# Nanobody design against a YgjP-like metallopeptidase domain-containing protein

Target sequence: MSSLIYLQGYPESLLSQVRTLIEQQRLAEVIHQRYPSAHGITSDKALYDYALDIKNQALRNAPPLNKVIYDSKIKVMKHALGLHTAISRVQGGKLKAKAEIRVATIFRQAPEAFLRMIVVHELAHIKEKDHNKAFYQLCCHMEPQYHQLEFDTRLWLTAQALEGHAG

Starting nanobody, numbered sequentially along the chain: DVQLQESGGGSVQAGGSLTLSCTASGLNRGLSFMGWYRQAPGKERELIATINFEGTTSYKDSVQGRFIITRDNTGDNTKSTVTLQMNRLKPEDTAVYYCNTYDLSTRKETWGQGTRVTVSS

In silico complex, binder last:
Amino acid sequence: MSSLIYLQGYPESLLSQVRTLIEQQRLAEVIHQRYPSAHGITSDKALYDYALDIKNQALRNAPPLNKVIYDSKIKVMKHALGLHTAISRVQGGKLKAKAEIRVATIFRQAPEAFLRMIVVHELAHIKEKDHNKAFYQLCCHMEPQYHQLEFDTRLWLTAQALEGHAG
Amino acid sequence: DVQLQESGGGSVQAGGSLTLSCTASGLNRGLSFMGWYRQAPGKERELIATINFEGTTSYKDSVQGRFIITRDNTGDNTKSTVTLQMNRLKPEDTAVYYCNTYDLSTRKETWGQGTRVTVSS
């Protein structure tokens, strides 16, 4: 069995508990009980408006947001804790640089909490390139439950991967 | 900071019962896991039972059907008491039992100091 690729960096005591849920086929059930409904933010326009609203409330001084789209070419990364989701690059090297955010299409059908986590994560990258203390402080400023949502998103991705292999 | 207080260990004859208790304070209110681990002499620490904030439980096969984990949170969910009811105890259950939790927001793992359970044949 491949390792829990979306959960790298968490302590073994926590990973052991997740493995128990997987063995008992309860992982998807636990996630569904807390996050029962997919969001309705399915178009690129709706996604842009969603991200812009968060940016305007919390990151007014950041560079302008040029593009936010779902992108089928964005894969959820298997390495590095802060790069395990869709990665948007702020165009570097331009004094008038405009931010672009690309979200993996798997999030089109996610609970809103997980979409919110990804958008907050990518918005924080407008100001902080590395996953340092300042980056997580921005994430928590935009979304106080950020760390819980990140963990739950990683559980959801794990459950999705397991269902794909079973199907 | 999360703080754990464990109690309820002791000595019992095979076939007997004990109840362990772990009171955690300063908890994160999210999707967190609390678990009971044990470490027998000369062996590695092993996870034996877990319970999440919603009350979903899991058990290692060697204790399934004999041990029952329950969780009682305070009204504001910053305190929880997790109980491990251990029935039909066997000499193989002799170990130091530890309560554990992980706080996602601080990324701190917290362990209790352990409580000894001795089961005589």

All structures and binding effects described here are computational predictions, not measurements.

## Trial 1

Variant Asn100Thr, Ser105His, both in CDR3: predicted to bind more loosely than the reference, the best design so far, which here is the starting nanobody. Asn100 only grazes target Ser13 and Gln17, and Ser105 grazes target His147. The variant cannot be placed reliably, and these faint contacts do not explain the loss. Neither swap is kept.

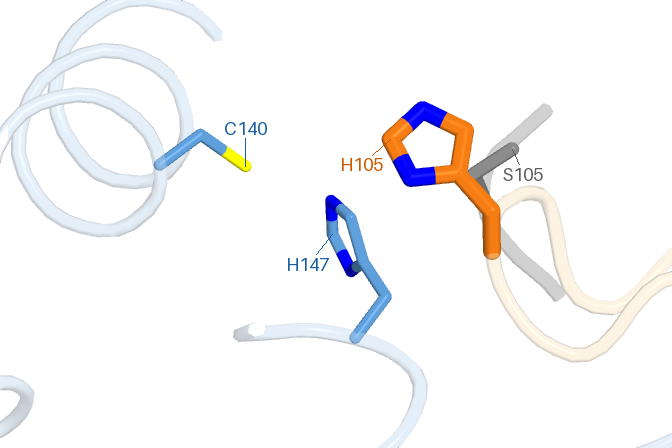
Ser105His, overlaid on the reference pose near target Cys140 and His147, with the old side chain gray, the new one orange and target residues blue. The close-ups each come from a single predicted structure, whose polar contacts are dashed; some don't hold up in repeat predictions, and the text doesn't count them.

## Trial 2

As a result of Met34Ser in CDR1, predicted affinity falls. Met34 makes only marginal contact with target Gln17, yet the serine variant has no dependable pose. This position usually points into a nanobody's core, so a small polar residue may undermine the loop's support. Met34 stays.

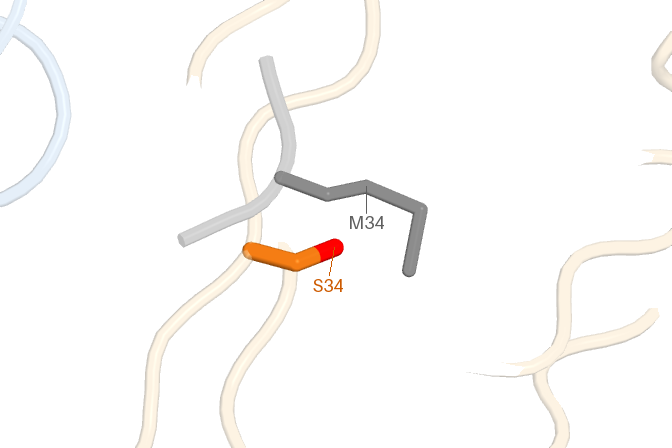
Met34Ser, with no target residue close enough to draw.

## Trial 3

Carrying Phe53Gln, Glu54Ile and Thr57Ala in CDR2, the binder is predicted to improve on the reference. Glu54 only brushes target Gln33, whereas Ile54 packs against target Val30 and Gln33. Gln53 lightly meets target Val30, where Phe53 has no steady partner. Ala57 gives up a backbone hydrogen bond to target Arg26 and just reaches Gln24.

Elsewhere, binder Asn28 gains packing and a hydrogen bond with target Gln148, and the binder's Leu31 backbone bonds to target Asp152. A branched hydrophobe beside a valine is a plausible source of the gain, but no swap is isolated. All three carry forward.

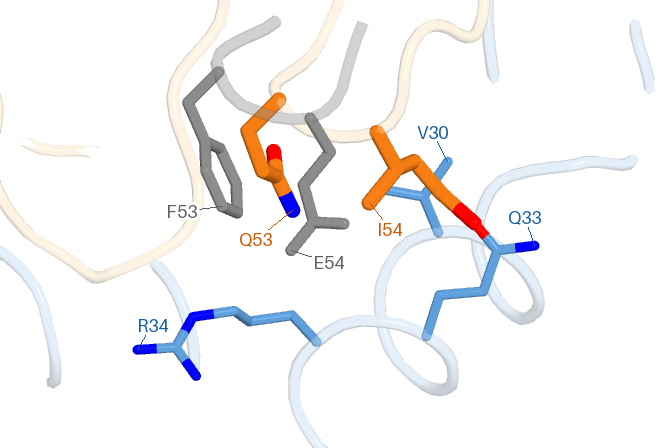
Glu54Ile and Phe53Gln beside target Val30, Gln33 and Arg34.

## Trial 4

Variant Tyr102Arg, Arg107Ser, both in CDR3: predicted to be far looser than the reference. Tyr102 rests on target Pro11 and Leu14, and Arg107 on target His147. With both replaced, no reliable complex emerges. A charged arginine probably suits that nonpolar patch less well than an aromatic ring, although either swap could contribute. Both are dropped.

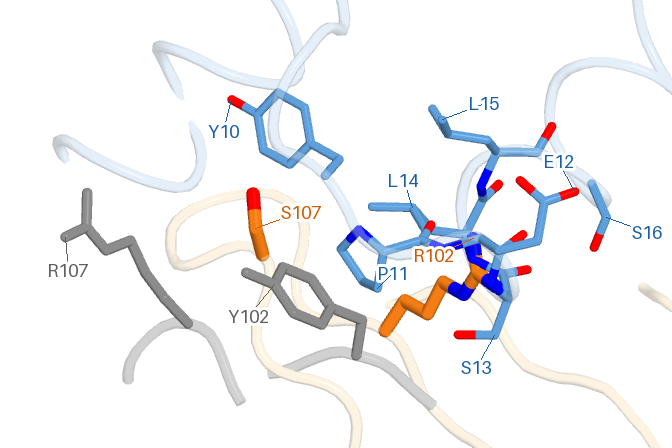
Tyr102Arg and Arg107Ser, overlaid on the reference pose, with target Tyr10 through Ser16.

## Trial 5

With Gln53Tyr in CDR2, predicted affinity is about the same. In place of glutamine's slight contact with target Val30, the tyrosine lies against target Arg34 and hydrogen bonds to Asp152. The pose shifts, adding contacts from binder Phe33, Thr56 and Ser58 to target Val18, Val30 and Gln24, respectively. However, binder Asn28 releases target Gln148, and the binder's Arg29 backbone loses its bond to target Arg34. Gains and losses appear to cancel, and Gln53 stays.

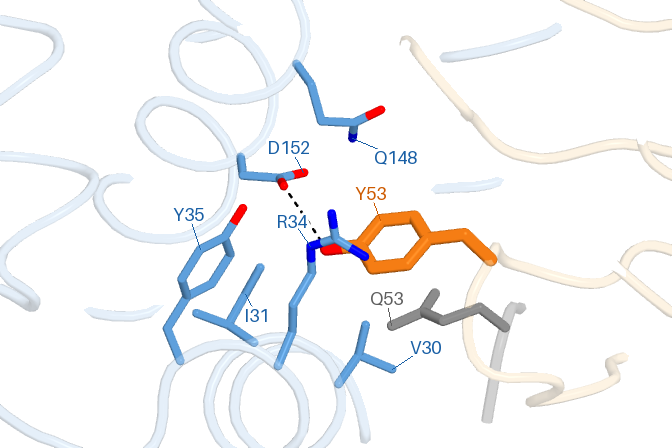
Gln53Tyr among target residues including Val30, Arg34 and Asp152.

## Trial 6

Carrying Thr56Glu in CDR2 with Leu104Arg and Arg107Asn in CDR3, the binder is greatly impaired in predicted binding. In the reference, Thr56 sits against target Leu21 and Arg26, Leu104 against target Tyr10, Gln148 and Phe151, and Arg107 against target His147. The variant's placement is uncertain. Putting charges into two partly hydrophobic sites may be costly, but the three effects cannot be separated. The reference stands.

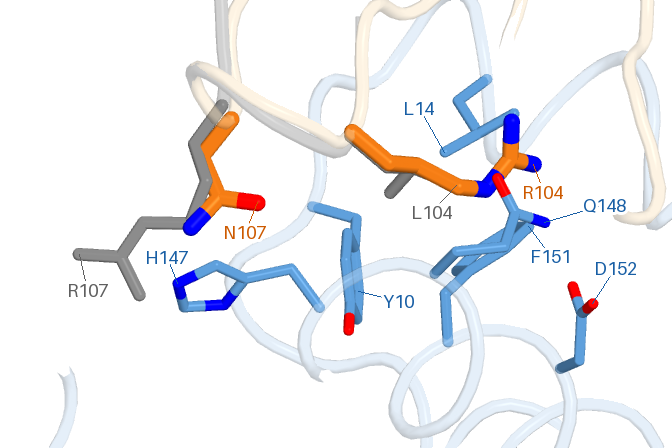
Leu104Arg and Arg107Asn with target Tyr10, His147, Gln148 and Phe151.

## Trial 7

Variant Asn28Gln, in CDR1: predicted to be tighter than the reference. Both amides pack against target Gln145 and Gln148. The longer glutamine lacks asparagine's hydrogen bond to Gln148, while the backbone of neighboring binder Arg29 gains one to target Gln145. The extra methylene may let the loop settle more favorably. Gln28 carries forward.

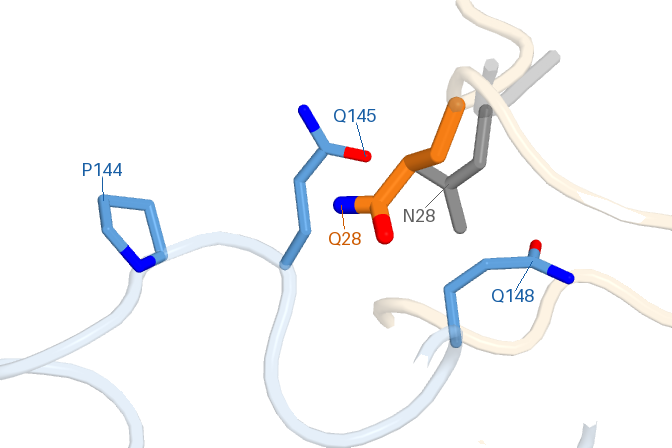
Asn28Gln beside target Pro144, Gln145 and Gln148.

## Trial 8

As a result of Gly30Asp, Ala57Ile and Tyr102Lys, one in each CDR, predicted affinity drops sharply. Gly30 lies just within reach of target Arg34, Tyr35, Gln148 and Asp152, Ala57 skims target Gln24, and Tyr102 covers target Pro11 and Leu14. No trustworthy pose remains after the swaps. Asp30 could crowd the loop or repel target Asp152, and Lys102 brings charge to a nonpolar patch. None of the three is kept.

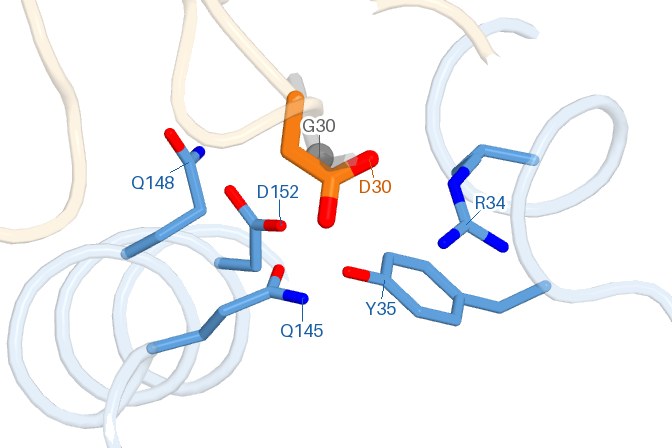
Gly30Asp, overlaid on the reference pose near target Arg34, Tyr35, Gln148 and Asp152.

## Trial 9

Carrying Leu31Asp in CDR1 and Ser58Tyr in CDR2, the binder is expected to be far weaker than the reference. Leu31 nestles among target Val30, Ile31, Arg34, Asp152 and Leu155, with backbone bonds to Gln148 and Asp152. Ser58 has only glancing contact with target Thr20 and Gln24. The variant cannot be positioned with confidence. Burying a carboxylate among hydrophobes and beside another aspartate is the likelier problem, though the bulk of Tyr58 may matter too. Both swaps are dropped.

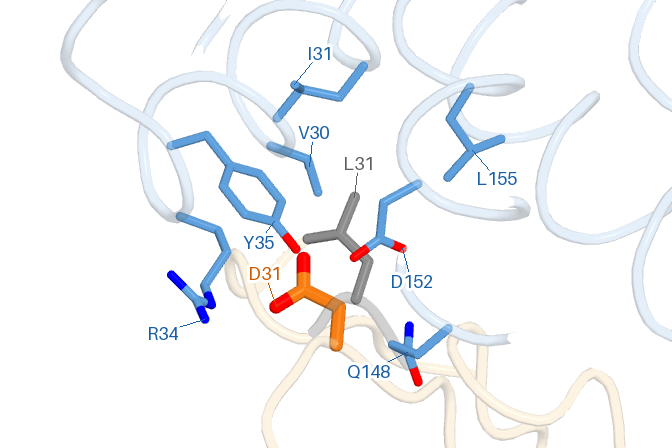
Leu31Asp, overlaid on the reference pose among target Val30, Ile31, Arg34, Asp152 and Leu155.

## Trial 10

Variant Asn52His, in CDR2: modelled as tighter than the reference. Asn52 scarcely reaches target Leu21 and Val30, while the larger histidine ring settles against Val30. The pose shifts. Binder Arg29 bonds to the backbone of target Pro144, and binder Ser32 bonds to target Gln148 and meets Phe151. Binder Gln28 loses its packing, and Arg29 its backbone bond to target Arg34. The benefit may come from both the ring's fit and the reseating of CDR1. His52 carries forward.

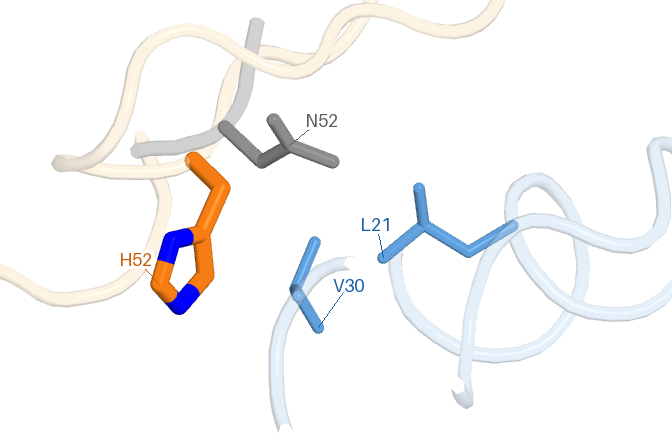
Asn52His beside target Leu21 and Val30.

## Trial 11

As a result of Tyr59Glu in CDR2, much predicted affinity is lost. Both residues form a backbone hydrogen bond to target Gln24, so the direct contact does not explain this. Farther away, binder Ser32 and Gly35 lose their bonds to target Gln148 and Gln17, and binder Thr56 stops packing against target Arg26. New packing by binder Ile54 and Ser105 does not compensate. The tyrosine may support the binder's own shape, and it stays.

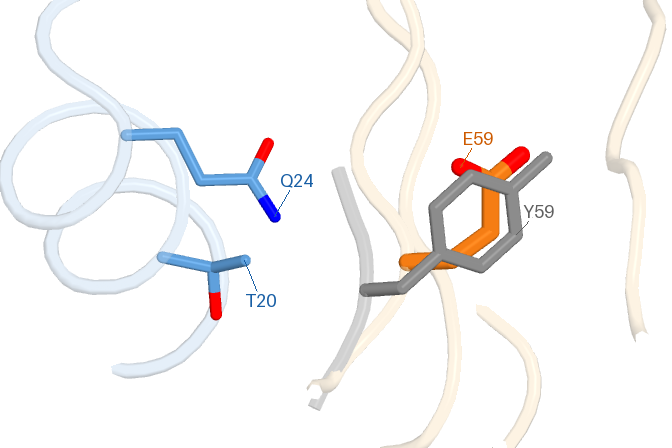
Tyr59Glu beside target Thr20 and Gln24.

## Trial 12

Carrying Arg107Glu in CDR3, the binder is essentially unchanged in predicted binding. Arg107 leans on target Tyr136, whereas glutamate finds no steady partner. Contacts from binder Arg29, Thr56 and Tyr102 to target Pro144, Glu29 and Tyr10, respectively, also disappear. Tolerance of a charge reversal suggests that position 107 is peripheral, which points toward the other swaps in trials 4 and 6. The reference keeps Arg107.

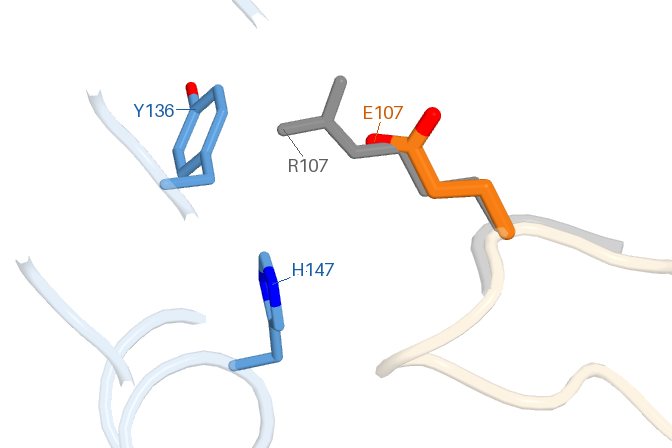
Arg107Glu near target Tyr136 and His147.

## Trial 13

Variant Ser32Tyr in CDR1, Ser105His in CDR3: predicted to be tighter than the reference. Ser32 bonds to target Gln148 and touches Phe151. Tyr32 spreads across target Gln148, Phe151 and Asp152 and hydrogen bonds to Asp152, while binder Gln53 picks up a bond to Gln148. His105 trades serine's faint contact with target His147 for packing against Gln145. Binder Ser58 and Asn100 lose bonds to target Gln24 and Gln17, and binder Leu104 leaves target Tyr10.

Tyrosine's ring and hydroxyl seem well matched to this aromatic and acidic surface, but its share of the gain is not isolated. Both swaps carry forward.

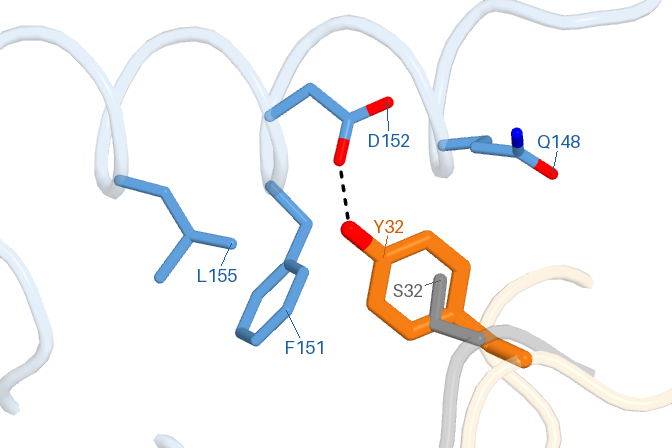
Ser32Tyr with target Gln148, Phe151, Asp152 and Leu155.

## Trial 14

As a result of Tyr32Ser in CDR1 and Gln53Phe in CDR2, computed affinity falls steeply. Ser32 retains only the contact with target Phe151. Phe53 lies against target Arg34 and Gln148 but cannot replace glutamine's hydrogen bonds to them. Binder Ser58 and Leu104 recover earlier contacts, while binder Arg29 and Gly35 lose their bonds to target Pro144 and Gln17. Dismantling the polar network around target Gln148 and Asp152 probably contributes. Neither swap is kept.

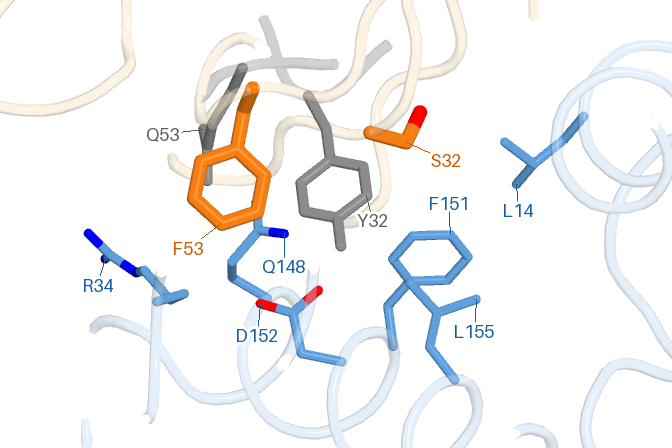
Tyr32Ser and Gln53Phe with target Arg34, Gln148, Phe151 and Asp152.

## Trial 15

Carrying Gly35Asp in CDR1 and Tyr102Ser in CDR3, the binder is severely impaired in modelled binding. The Gly35 backbone bonds to target Gln17, and Tyr102 covers target Tyr10, Pro11 and Leu14. The variant yields no convincing pose. Aspartate may not fit where glycine sits, and serine is probably too small to cover the tyrosine's patch. The reference stands.

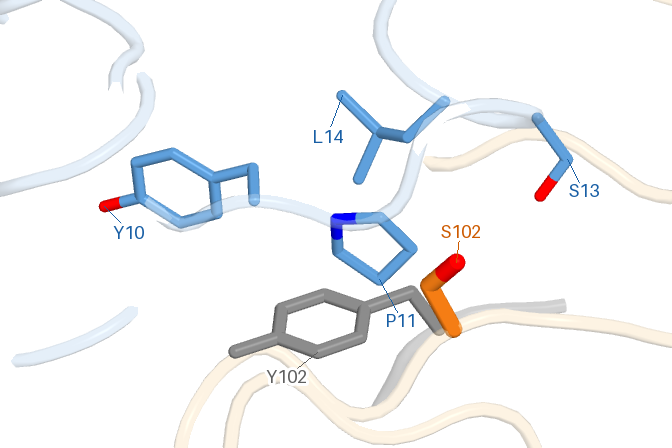
Tyr102Ser beside target Tyr10, Pro11, Ser13 and Leu14.

## Trial 16

Variant Ala57Glu and Tyr59Ser in CDR2, with His105Thr in CDR3: predicted to be far looser than the reference. Glu57 keeps the backbone bond that Ala57 now makes to target Arg26. Ser59 loses the backbone bond to target Gln24, and Thr105 contacts target His147 instead of Gln145. Binder Arg29, Gly35 and Gln53 each lose a hydrogen bond as well. The result fits the sensitivity of Tyr59 in trial 11, without ruling out the other swaps. All three are dropped.

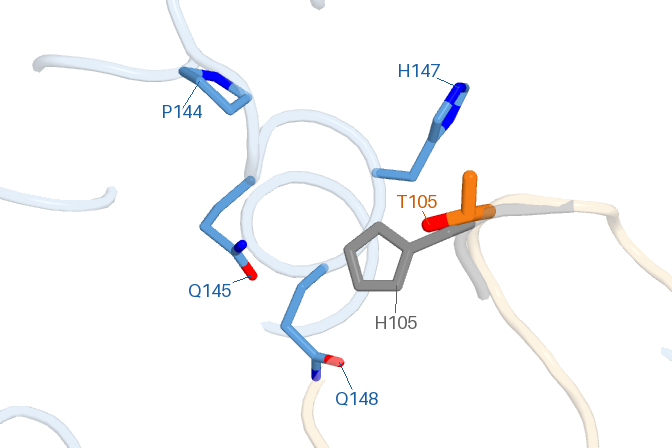
His105Thr near target Pro144, Gln145, His147 and Gln148.

## The final design

The best design comes from trial 13 and carries Asn28Gln, Ser32Tyr, Asn52His, Phe53Gln, Glu54Ile, Thr57Ala and Ser105His. It is predicted to bind far better than the start, with a confidently modelled interface.

Final sequence: DVQLQESGGGSVQAGGSLTLSCTASGLQRGLYFMGWYRQAPGKERELIATIHQIGTASYKDSVQGRFIITRDNTGDNTKSTVTLQMNRLKPEDTAVYYCNTYDLHTRKETWGQGTRVTVSS

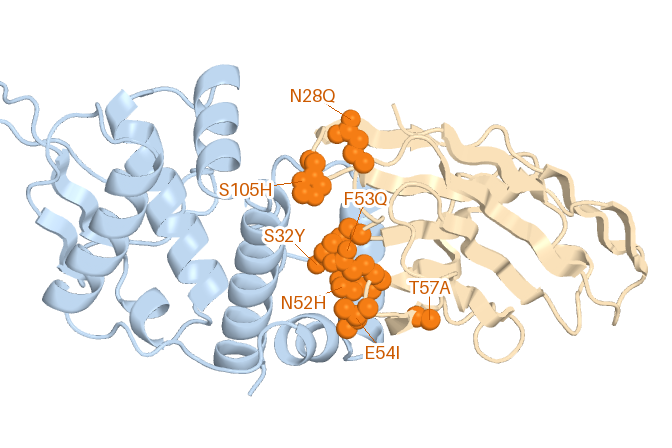
The final complex, with the target pale blue, the binder pale orange and side chains that differ from the start as orange spheres.

## What this target wants from a binder

The predictions favor nonpolar packing bordered by hydrogen bonds. Around target Val30, they favor histidine at binder position 52, supported by a single swap, and hydrophobic Ile54, introduced in a group. Around target Gln148, Phe151 and Asp152, they favor a hydroxyl-bearing ring at binder position 32, a nonpolar Leu104, and an amide at position 53 that bridges target Arg34 and Gln148. These last preferences all come from combined swaps. Glutamine at binder position 28 helps when introduced, although its direct contacts later fade.

On the target's Tyr10 to Leu21 stretch, the favored designs keep aromatic binder residues Tyr102 and Phe33, with framework Tyr37, Leu47 and Trp111 alongside. Of these only Tyr102 is varied, and every variant lacking it fares far worse, though always with other swaps present. Binder Met34 and Tyr59 are worth preserving, probably as structural support, as is Gly35 with its backbone bond to target Gln17. Position 107 appears more tolerant.

The predictions disfavor variants that put charge at packed binder positions such as 31, 102 and 104, or aspartate in place of Gly30 or Gly35. They also caution against judging a swap by its own contacts, since a local gain can be offset in another loop.